# A nanobody against a DUF2188 domain

A phenylalanine on a strand of the target sits at the center of this site, between a run of mostly hydrophobic strand residues and a helix bearing both nonpolar and charged side chains. The target is a DUF2188 domain-containing protein from Rhodanobacteraceae, and the binder is a nanobody. All structures and effects here are predictions, and none rests on a binding measurement.

Target sequence: MVVYTLKQADDGQWSICRLGMPLFTQMQLSPAIKLAREVARDEHHRNGQPTSVEMRGLGSLMRLAHFDRAAGTTAA

Starting nanobody: QVQLVESGGGLVQAGGSLRLSCAASGSILSDGIAGWYRQAPGKQRELVAAILRSGSTFYADSVKGRFTLSRDNAKNTVYLQMNSLKPEDTAVYYCNVVDDGYYWGQGTQVTVSS

The predicted pose of the binder on its target:
Amino acid sequence: MVVYTLKQADDGQWSICRLGMPLFTQMQLSPAIKLAREVARDEHHRNGQPTSVEMRGLGSLMRLAHFDRAAGTTAA
Amino acid sequence: QVQLVESGGGLVQAGGSLRLSCAASGSILSDGIAGWYRQAPGKQRELVAAILRSGSTFYADSVKGRFTLSRDNAKNTVYLQMNSLKPEDTAVYYCNVVDDGYYWGQGTQVTVSS
């Protein structure tokens, strides 16, 4: 499973990371969530891998989306 | 070693159009994610548009409907067509590519006069 992570930098801007590598940086939260869901969906549709989007809060992790197998799979 | 070269910036009147180009050395754009960021004076850099590995595109709300991002894999180039330009679009525009590495261009100035 490929996990996309939303991380907030010290300056308050957000990044979207794939397996520890930043793909997009310097974003506000709302557009970062939208783009992360699109990138995760795109990878799943392109290569069939299960993908998910998670956001790291203070001391916790929240799944924002999950894409697995074709029929009826939707974001949370 | 990958290099990104932006071109197509300049001075344009409000309501006008510009087309930015980002040419990459090598073939990283065929399997990579490309994006355009911009930074206006006194503001933080922001993501403007991105094109995903499938060719799907993403746009910031402030440019949606006015800007179009496209990719020509044969030329290893991405394009940002900017229409209906506003003075608020004035910024240095940076191309970014992510593949097995993380690459930035030097930037191209876009100035929109009222």

Numbering runs sequentially along each chain and follows no antibody scheme. Every edit is in the binder, and each round is compared with the reference, the best design so far.

At the start, binder Ile33, Leu47 and Ala50 surround that phenylalanine, target Phe24. CDR2 lies against the helix, while CDR3 covers target Met21 to Leu23.

## CDR2 and the helix face

Round 1 puts methionine in place of Leu52, arginine in place of Thr57 and phenylalanine in place of Gly101. The variant is less likely to bind, by the model. Met52 keeps the leucine's contacts with target Glu38, Val39 and Asp42, and the other new side chains only graze the target. Binder Tyr102 even gains hydrogen bonds to the target backbone, so the contacts do not explain the decline.

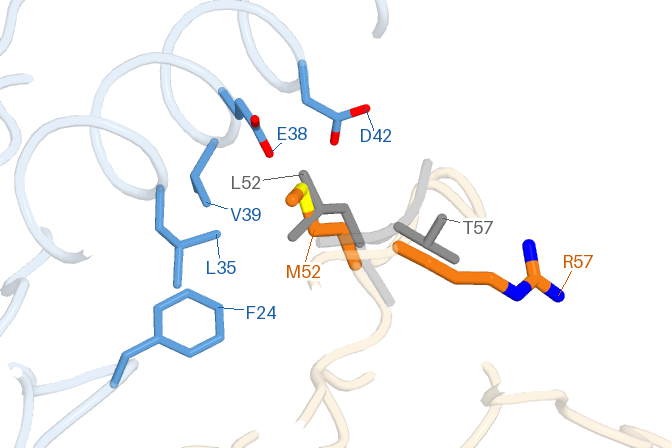
Methionine in place of Leu52 and arginine in place of Thr57 near target Glu38, Val39 and Asp42, with old side chains gray, new ones orange and target residues blue. The close-ups each come from a single predicted structure, whose polar contacts are dashed; the discussion ignores those that don't recur across predictions.

Round 2 brings tyrosine in place of Arg53, proline in place of Ser54 and proline in place of Val98, and a weaker binder is expected. Pro54 has no hydroxyl to continue the serine's hydrogen bond to target Asp42, and Pro98 keeps target Leu23 but loses Met21. These losses may outweigh the removal of a positive charge beside target Arg46.

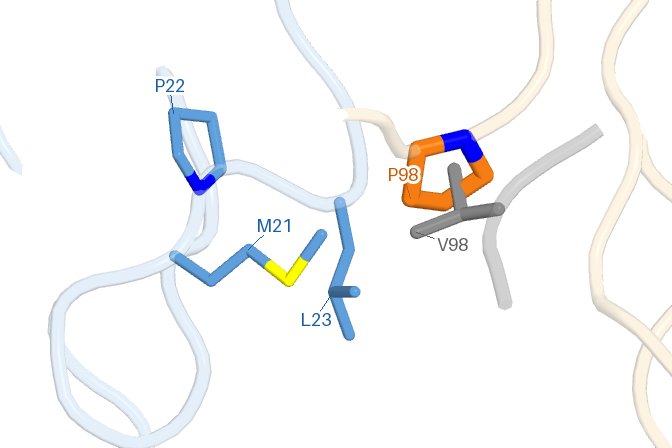
Proline in place of Val98, with target Met21, Pro22 and Leu23.

With histidine in place of Leu52, tyrosine in place of Arg53 and phenylalanine in place of Asp100, round 3 is about as likely to bind as the reference, by the model. His52 keeps target Val39 and trades Glu38 and Asp42 for Phe24. Tyr53 rests on target Arg46 without charge repulsion, and Phe100 finds no lasting contact. Gains and losses may cancel, and the reference stays.

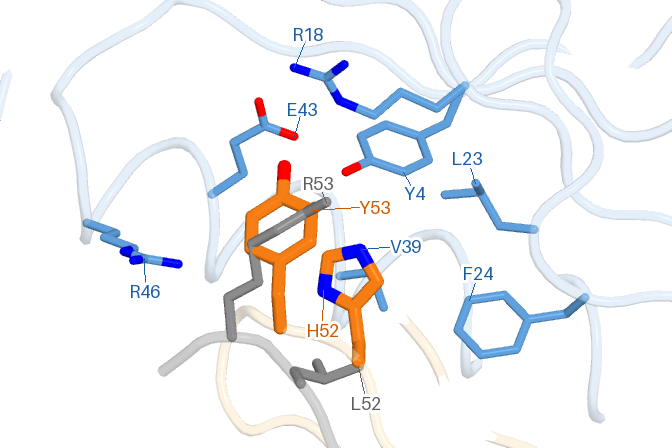
Histidine in place of Leu52 and tyrosine in place of Arg53, with target Phe24, Val39 and Arg46.

Round 4 combines aspartate in place of Ser54, isoleucine in place of Phe58 and phenylalanine in place of Tyr102. The set is computed to be strongly unfavorable. No reliable binding mode emerges, so any explanation is tentative. Asp54 would bring a negative charge to target Asp42, and Phe102 lacks the hydroxyl for hydrogen bonding to target Thr25.

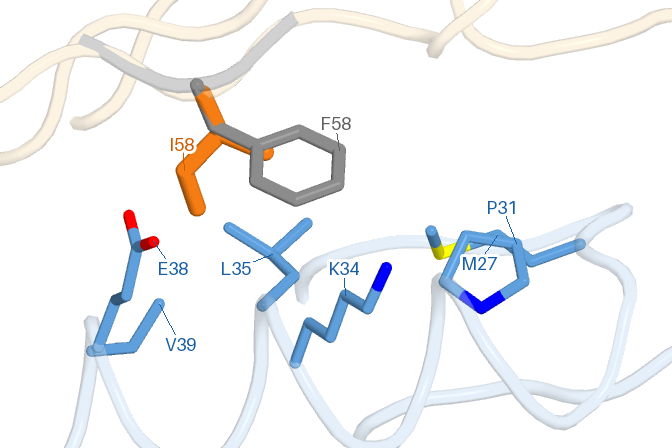
Isoleucine in place of Phe58, laid onto the earlier design's pose near target Met27, Pro31, Lys34 and Leu35.

In round 5, leucine in place of Ala50, leucine in place of Ser54 and isoleucine in place of Ser56 give what is expected to be a much weaker binder. The model cannot place it with confidence. Leu54 cannot make the serine's side-chain hydrogen bond to target Asp42, and Leu50 may crowd target Phe24.

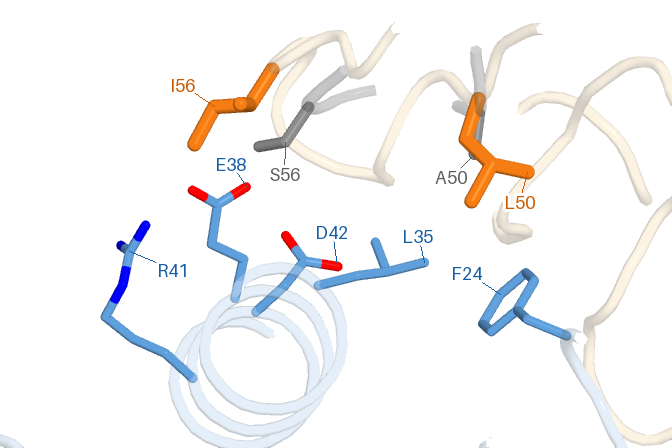
Leucine in place of Ala50 and isoleucine in place of Ser56, with target Phe24, Leu35 and Glu38.

Round 6 tests isoleucine in place of Ala50, tyrosine in place of Arg53 and glutamine in place of Tyr102, which together are computed to be unfavorable. Ile50 adds target Leu35 to its Phe24 contact, and the Tyr53 backbone hydrogen-bonds to target Asp42. However, Gln102 leaves target Pro22 and Thr25 for Met21, and binder Tyr37 loses its bond to the Thr25 backbone. A poorer fit along the strand is a possible cause.

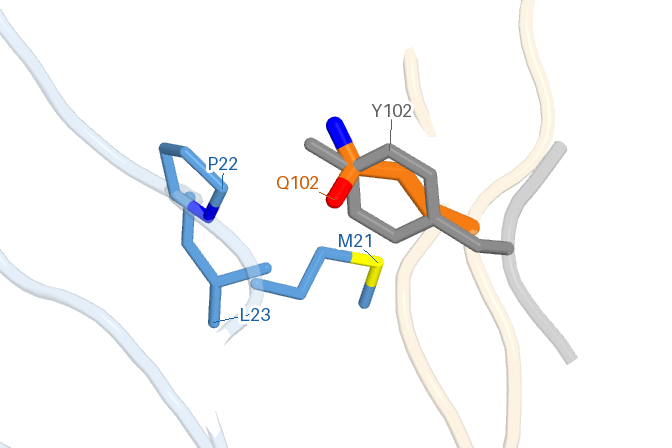
Glutamine in place of Tyr102 near target Met21, Pro22 and Leu23, with the old binder laid onto the new pose.

Histidine in place of Leu52, glutamate in place of Ser54 and arginine in place of Val98 make up round 7. Binding is far less likely, by the model, and no dependable pose results. His52 was tolerated in round 3, so suspicion falls on the new charges: Glu54 would face target Asp42, and Arg98 the nonpolar Met21 and Leu23.

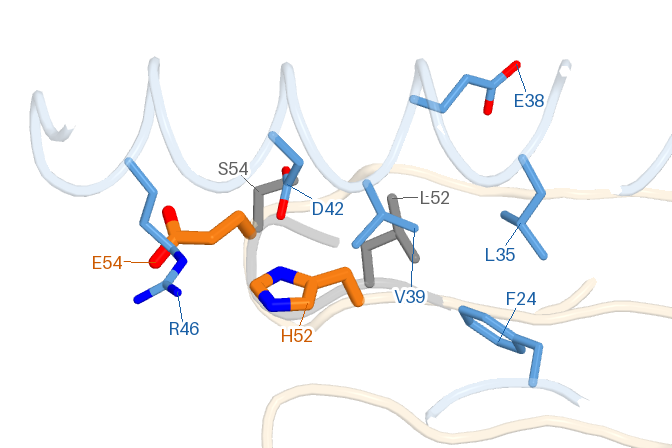
Histidine in place of Leu52 and glutamate in place of Ser54, laid onto the earlier design's pose near target Glu38, Val39 and Asp42.

Round 8 has phenylalanine in place of Leu52, tyrosine in place of Ser54 and tyrosine in place of Asp99, and is expected to be a far weaker binder. Its placement is again uncertain. Aromatic rings may be too bulky where leucine and serine fit against the helix.

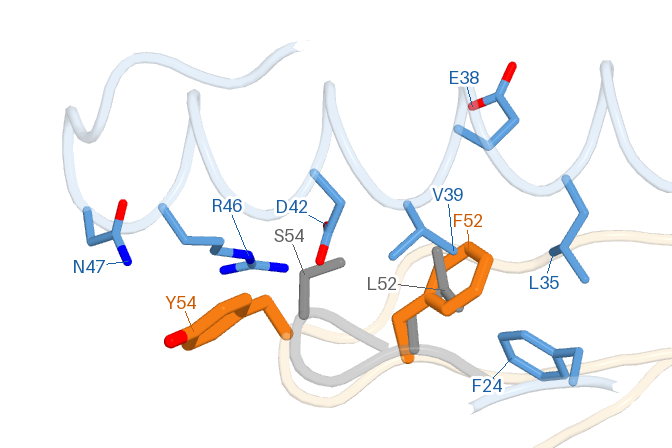
Phenylalanine in place of Leu52 and tyrosine in place of Ser54, with target Val39, Asp42 and Arg46.

## The patch around target Phe24 and its rim

Round 9 puts methionine in place of Ile33, alanine in place of Arg53 and serine in place of Asp100. The variant is more likely to bind, by the model. Whereas Ile33 met only target Phe24, the longer, flexible Met33 also reaches Leu23 and Val39, spanning strand and helix. Ala53 still touches target Arg46 but no longer repels it, and Ser100 has no stable contact. Binder Arg45 and Leu47 gain hydrogen bonds to target Gln26. Packing and charge relief may both contribute, and all three edits enter the new reference.

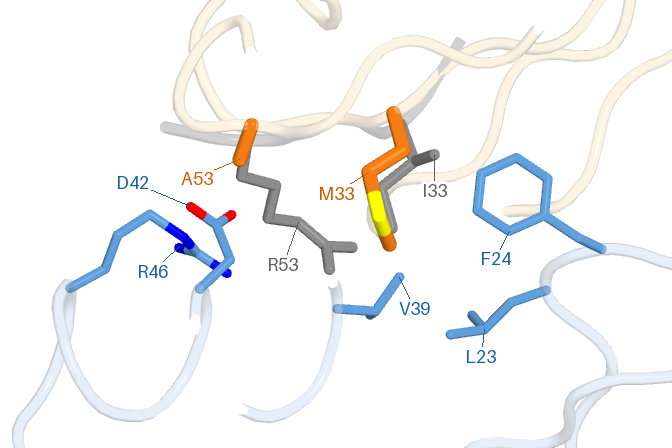
Methionine in place of Ile33 and alanine in place of Arg53, with target Leu23, Phe24, Val39 and Arg46.

Round 10, with glycine in place of Ala34, glutamate in place of Ser54 and serine in place of Phe58, is computed to be highly unfavorable. Glu54 exchanges hydrogen bonds to target Asp42 for a close approach of like charges, a plausible penalty. Ser58 gives up the ring's contacts with target Met27 and Pro31 and only brushes Leu35 and Glu38. Gly34, like the alanine, hardly meets the target.

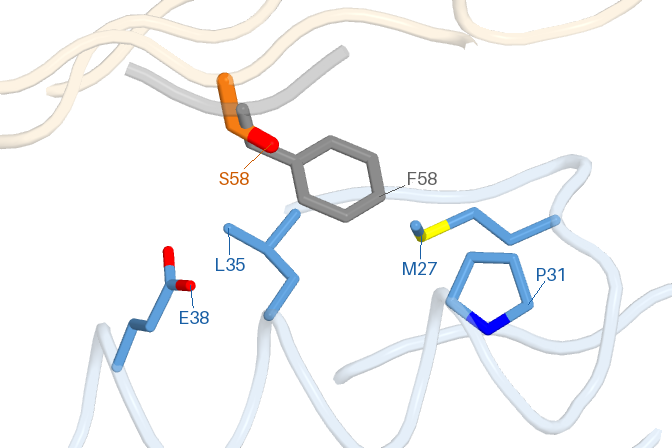
Serine in place of Phe58, with target Met27, Pro31, Leu35 and Glu38.

Round 11 introduces leucine in place of Met33, leucine in place of Ala53 and asparagine in place of Phe58. A much weaker binder is expected. The shorter-reaching Leu33 holds target Leu23 and Phe24 but misses Val39. Leu53 adds bulk with no new partner, and Asn58 retains only target Leu35. The lost span to the helix may matter, though no edit is isolated.

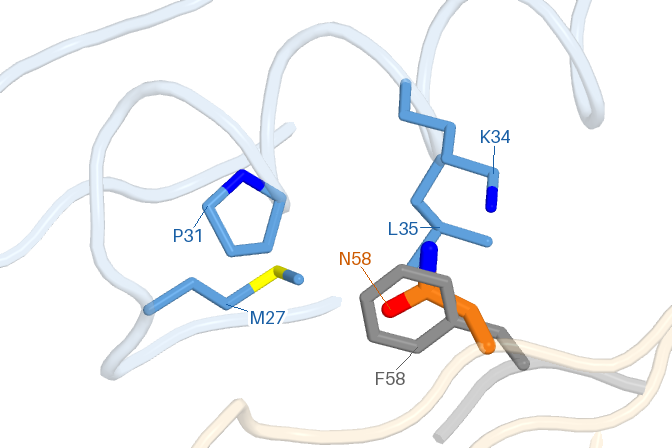
Asparagine in place of Phe58, with target Met27, Pro31 and Leu35.

In round 12, tyrosine in place of Met33, tyrosine in place of Gly35 and phenylalanine in place of Asn96 make binding much less likely, by the model. Tyr33 keeps only target Val39, while Tyr35 meets target Phe24 and hydrogen-bonds to the Leu23 backbone. Phe96 has no lasting partner. The framework loses hydrogen bonds to target Gln13 and Gln26, which suggests that the added bulk displaces the binder.

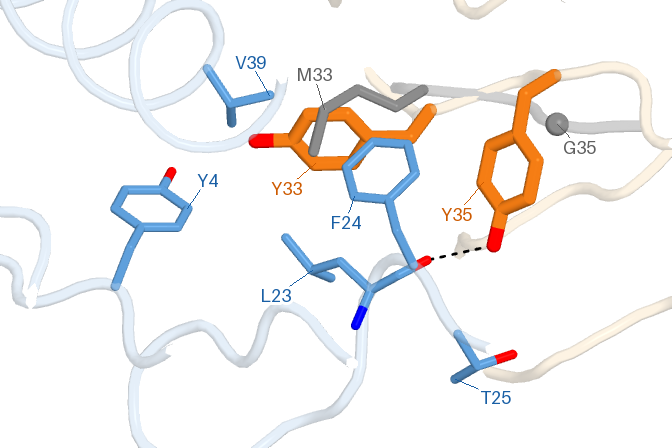
Tyrosine in place of Met33 and tyrosine in place of Gly35, with target Leu23, Phe24 and Val39.

Round 13 uses asparagine in place of Met33, serine in place of Phe58 and asparagine in place of Tyr102, a combination computed to be very unfavorable. The short, polar Asn33 only skims the nonpolar patch that methionine covered. Ser58 and Asn102 also retreat to marginal contact, so the combined loss of packing probably accounts for the result.

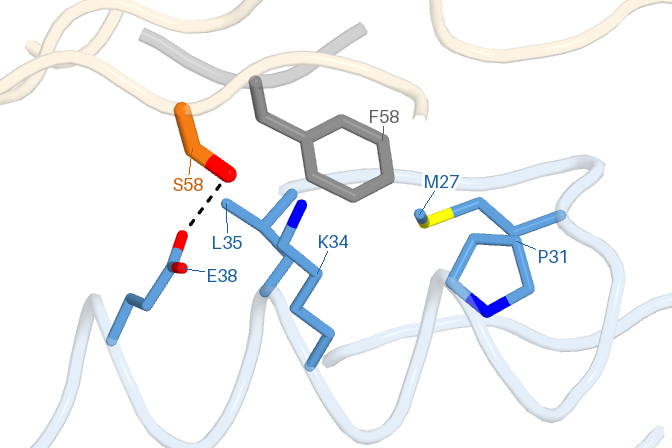
Serine in place of Phe58, with target Met27, Pro31, Lys34 and Leu35.

## The helix and the flanking loops

Tyrosine in place of Ala34, asparagine in place of Leu52 and tryptophan in place of Ala53 leave round 14 far less likely to bind, by the model. Asn52 hydrogen-bonds to target Asp42 but abandons Phe24, Glu38 and Val39. Trp53 lies against target Asp42 and Arg46, binder Ser54 loses its backbone bond to Asp42, and Tyr34 remains peripheral. A new salt bridge from binder Asp31 to target Arg46 evidently does not compensate.

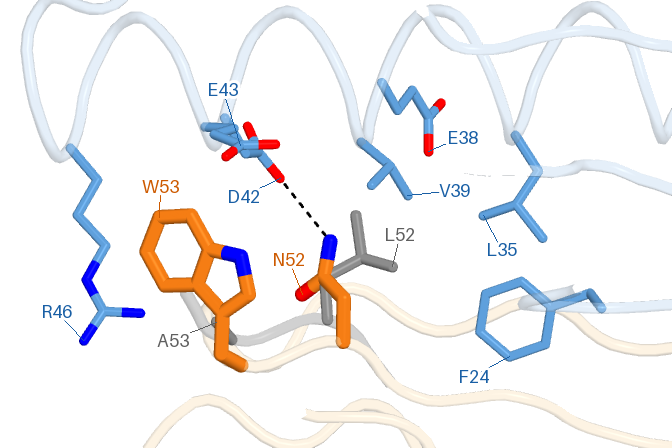
Asparagine in place of Leu52 and tryptophan in place of Ala53, with target Phe24, Val39, Asp42 and Arg46.

Round 15 puts arginine in place of Ser56, asparagine in place of Phe58 and asparagine in place of Tyr102. The result is expected to be a stronger binder. The contacts do not show why: Arg56 has no persistent partner, Asn58 keeps only target Leu35, and Asn102 just grazes target Pro22. All three edits pass into the new reference. Both asparagines appeared in rounds 11 and 13 respectively, so those declines may owe more to the accompanying edits, which in each case replaced Met33.

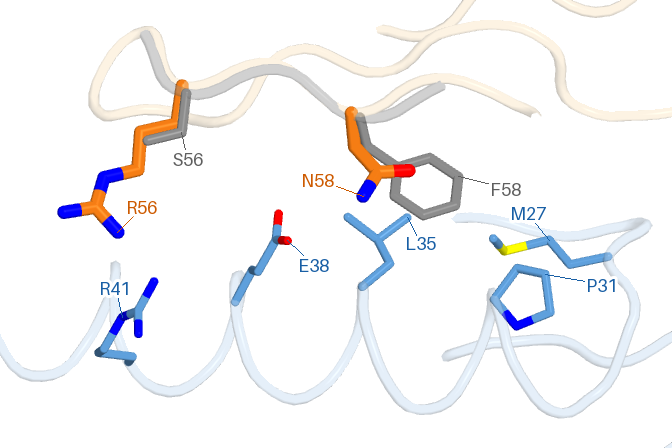
Asparagine in place of Phe58 and arginine in place of Ser56, with target Leu35, Glu38 and Arg41.

Round 16 brings aspartate in place of Gly35, glycine in place of Ala50 and valine in place of Ala53. It is computed to be strongly unfavorable, and no trustworthy pose is found. Asp35 would probably bury a charge beside target Phe24, while Gly50 removes a methyl group that touched the ring.

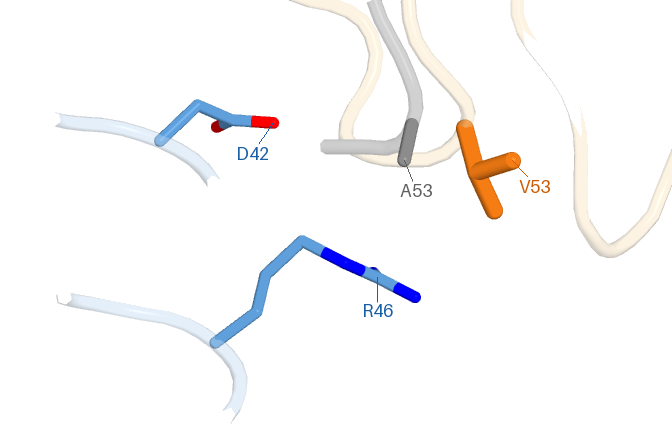
Valine in place of Ala53, laid onto the earlier design's pose near target Asp42 and Arg46.

With lysine in place of Ser30, isoleucine in place of Val98 and arginine in place of Gly101, round 17 is expected to be a weaker binder. Ile98 keeps target Leu23 but shifts from Met21 to Phe24, and neither new positive charge finds a firm partner. Binder Arg45 loses its bond to target Gln26, and binder Lys64 nears the like-charged target Lys34. A small shift in the pose may be responsible.

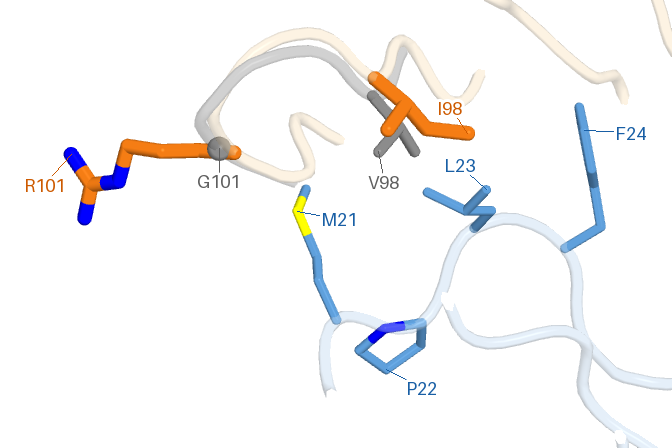
Isoleucine in place of Val98 and arginine in place of Gly101, with target Met21, Leu23 and Phe24.

Round 18 combines glutamine in place of Leu52, tyrosine in place of Val98 and glycine in place of Ser100. By the model, it is much less likely to bind. Gln52 loses target Phe24 and Asp42, and binder Ser54 loses its backbone bond to Asp42. Tyr98 keeps the valine's partners and Gly100 makes no lasting contact, so the clearest disruption lies in CDR2.

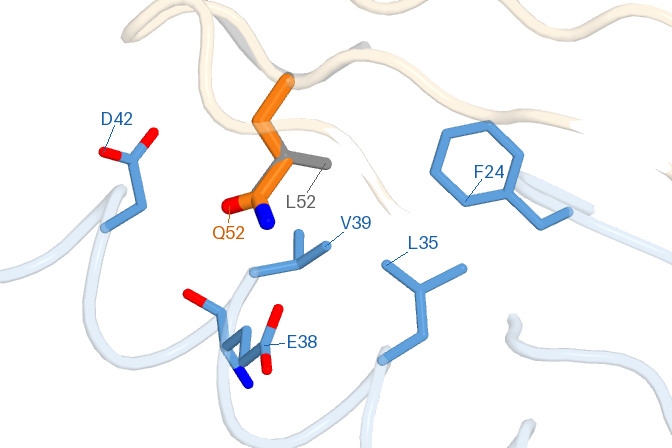
Glutamine in place of Leu52, with target Phe24, Glu38, Val39 and Asp42.

In round 19, arginine in place of Ser30, leucine in place of Asp31 and glycine in place of Ser54 are computed to be highly unfavorable. Leu31 forfeits the salt bridge that the reference makes to target Arg46. Gly54 keeps the backbone bond to target Asp42 but loses the side-chain one, and Arg30 stays clear of the target. The missing polar links to the helix are a likely cause.

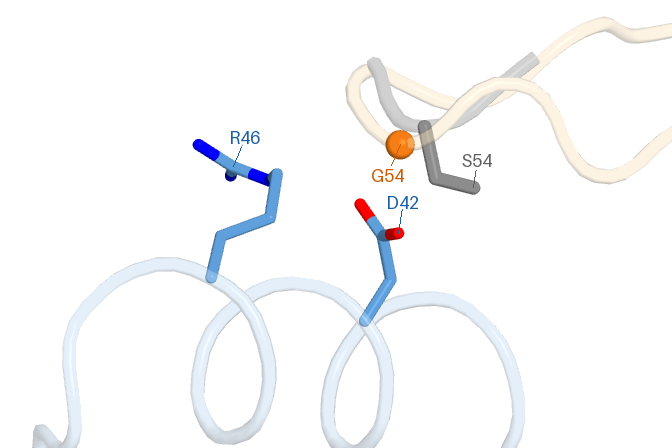
Glycine in place of Ser54, with target Asp42 and Arg46.

## The interface as a whole

The best design is the round 15 reference, which carries Met33, Ala53, Arg56, Asn58, Ser100 and Asn102. It is expected to be a much stronger binder than the starting nanobody, although its modelled interface is only moderately certain.

Final nanobody: QVQLVESGGGLVQAGGSLRLSCAASGSILSDGMAGWYRQAPGKQRELVAAILASGRTNYADSVKGRFTLSRDNAKNTVYLQMNSLKPEDTAVYYCNVVDSGNYWGQGTQVTVSS

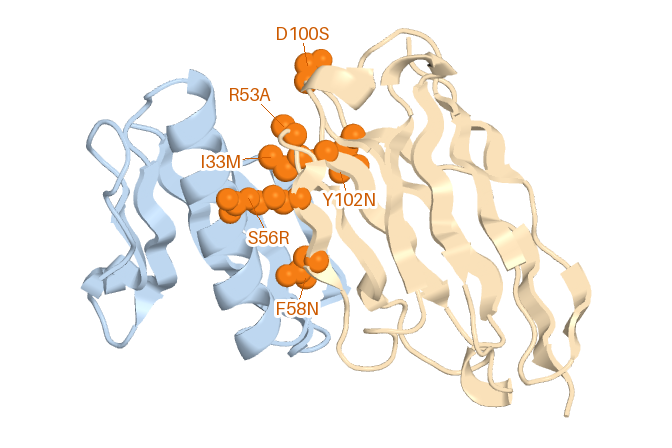
The whole final complex, with the target pale blue, the binder pale orange and side chains that differ from the start as orange spheres.

Because edits always came in groups, the preferences at single positions are inferences. The predictions favor a close nonpolar fit around target Phe24: a long, flexible methionine at binder position 33 that also reaches target Leu23 and Val39, a small alanine at 50, and leucines at 47 and 52, although histidine at 52 is tolerated in one combination. A compact valine at 98 suits target Met21 and Leu23.

At the helix, the predictions favor serine at 54 to hydrogen-bond with target Asp42, and every variant replacing it fares worse. Target Arg46 is best met by a small neutral residue at 53 and an aspartate at 31. Framework residues Tyr37, Gln44, Arg45 and Leu47, never edited, supply hydrogen bonds to target Asp11, Gln13, Thr25 and Gln26. Positions 58 and 102 need not be aromatic.

The predictions argue against like charges facing target Asp42 or Arg46, bulk or charge at binder position 35, larger side chains at 50 and 54, and polar amides in place of the nonpolar residues at 33 and 52.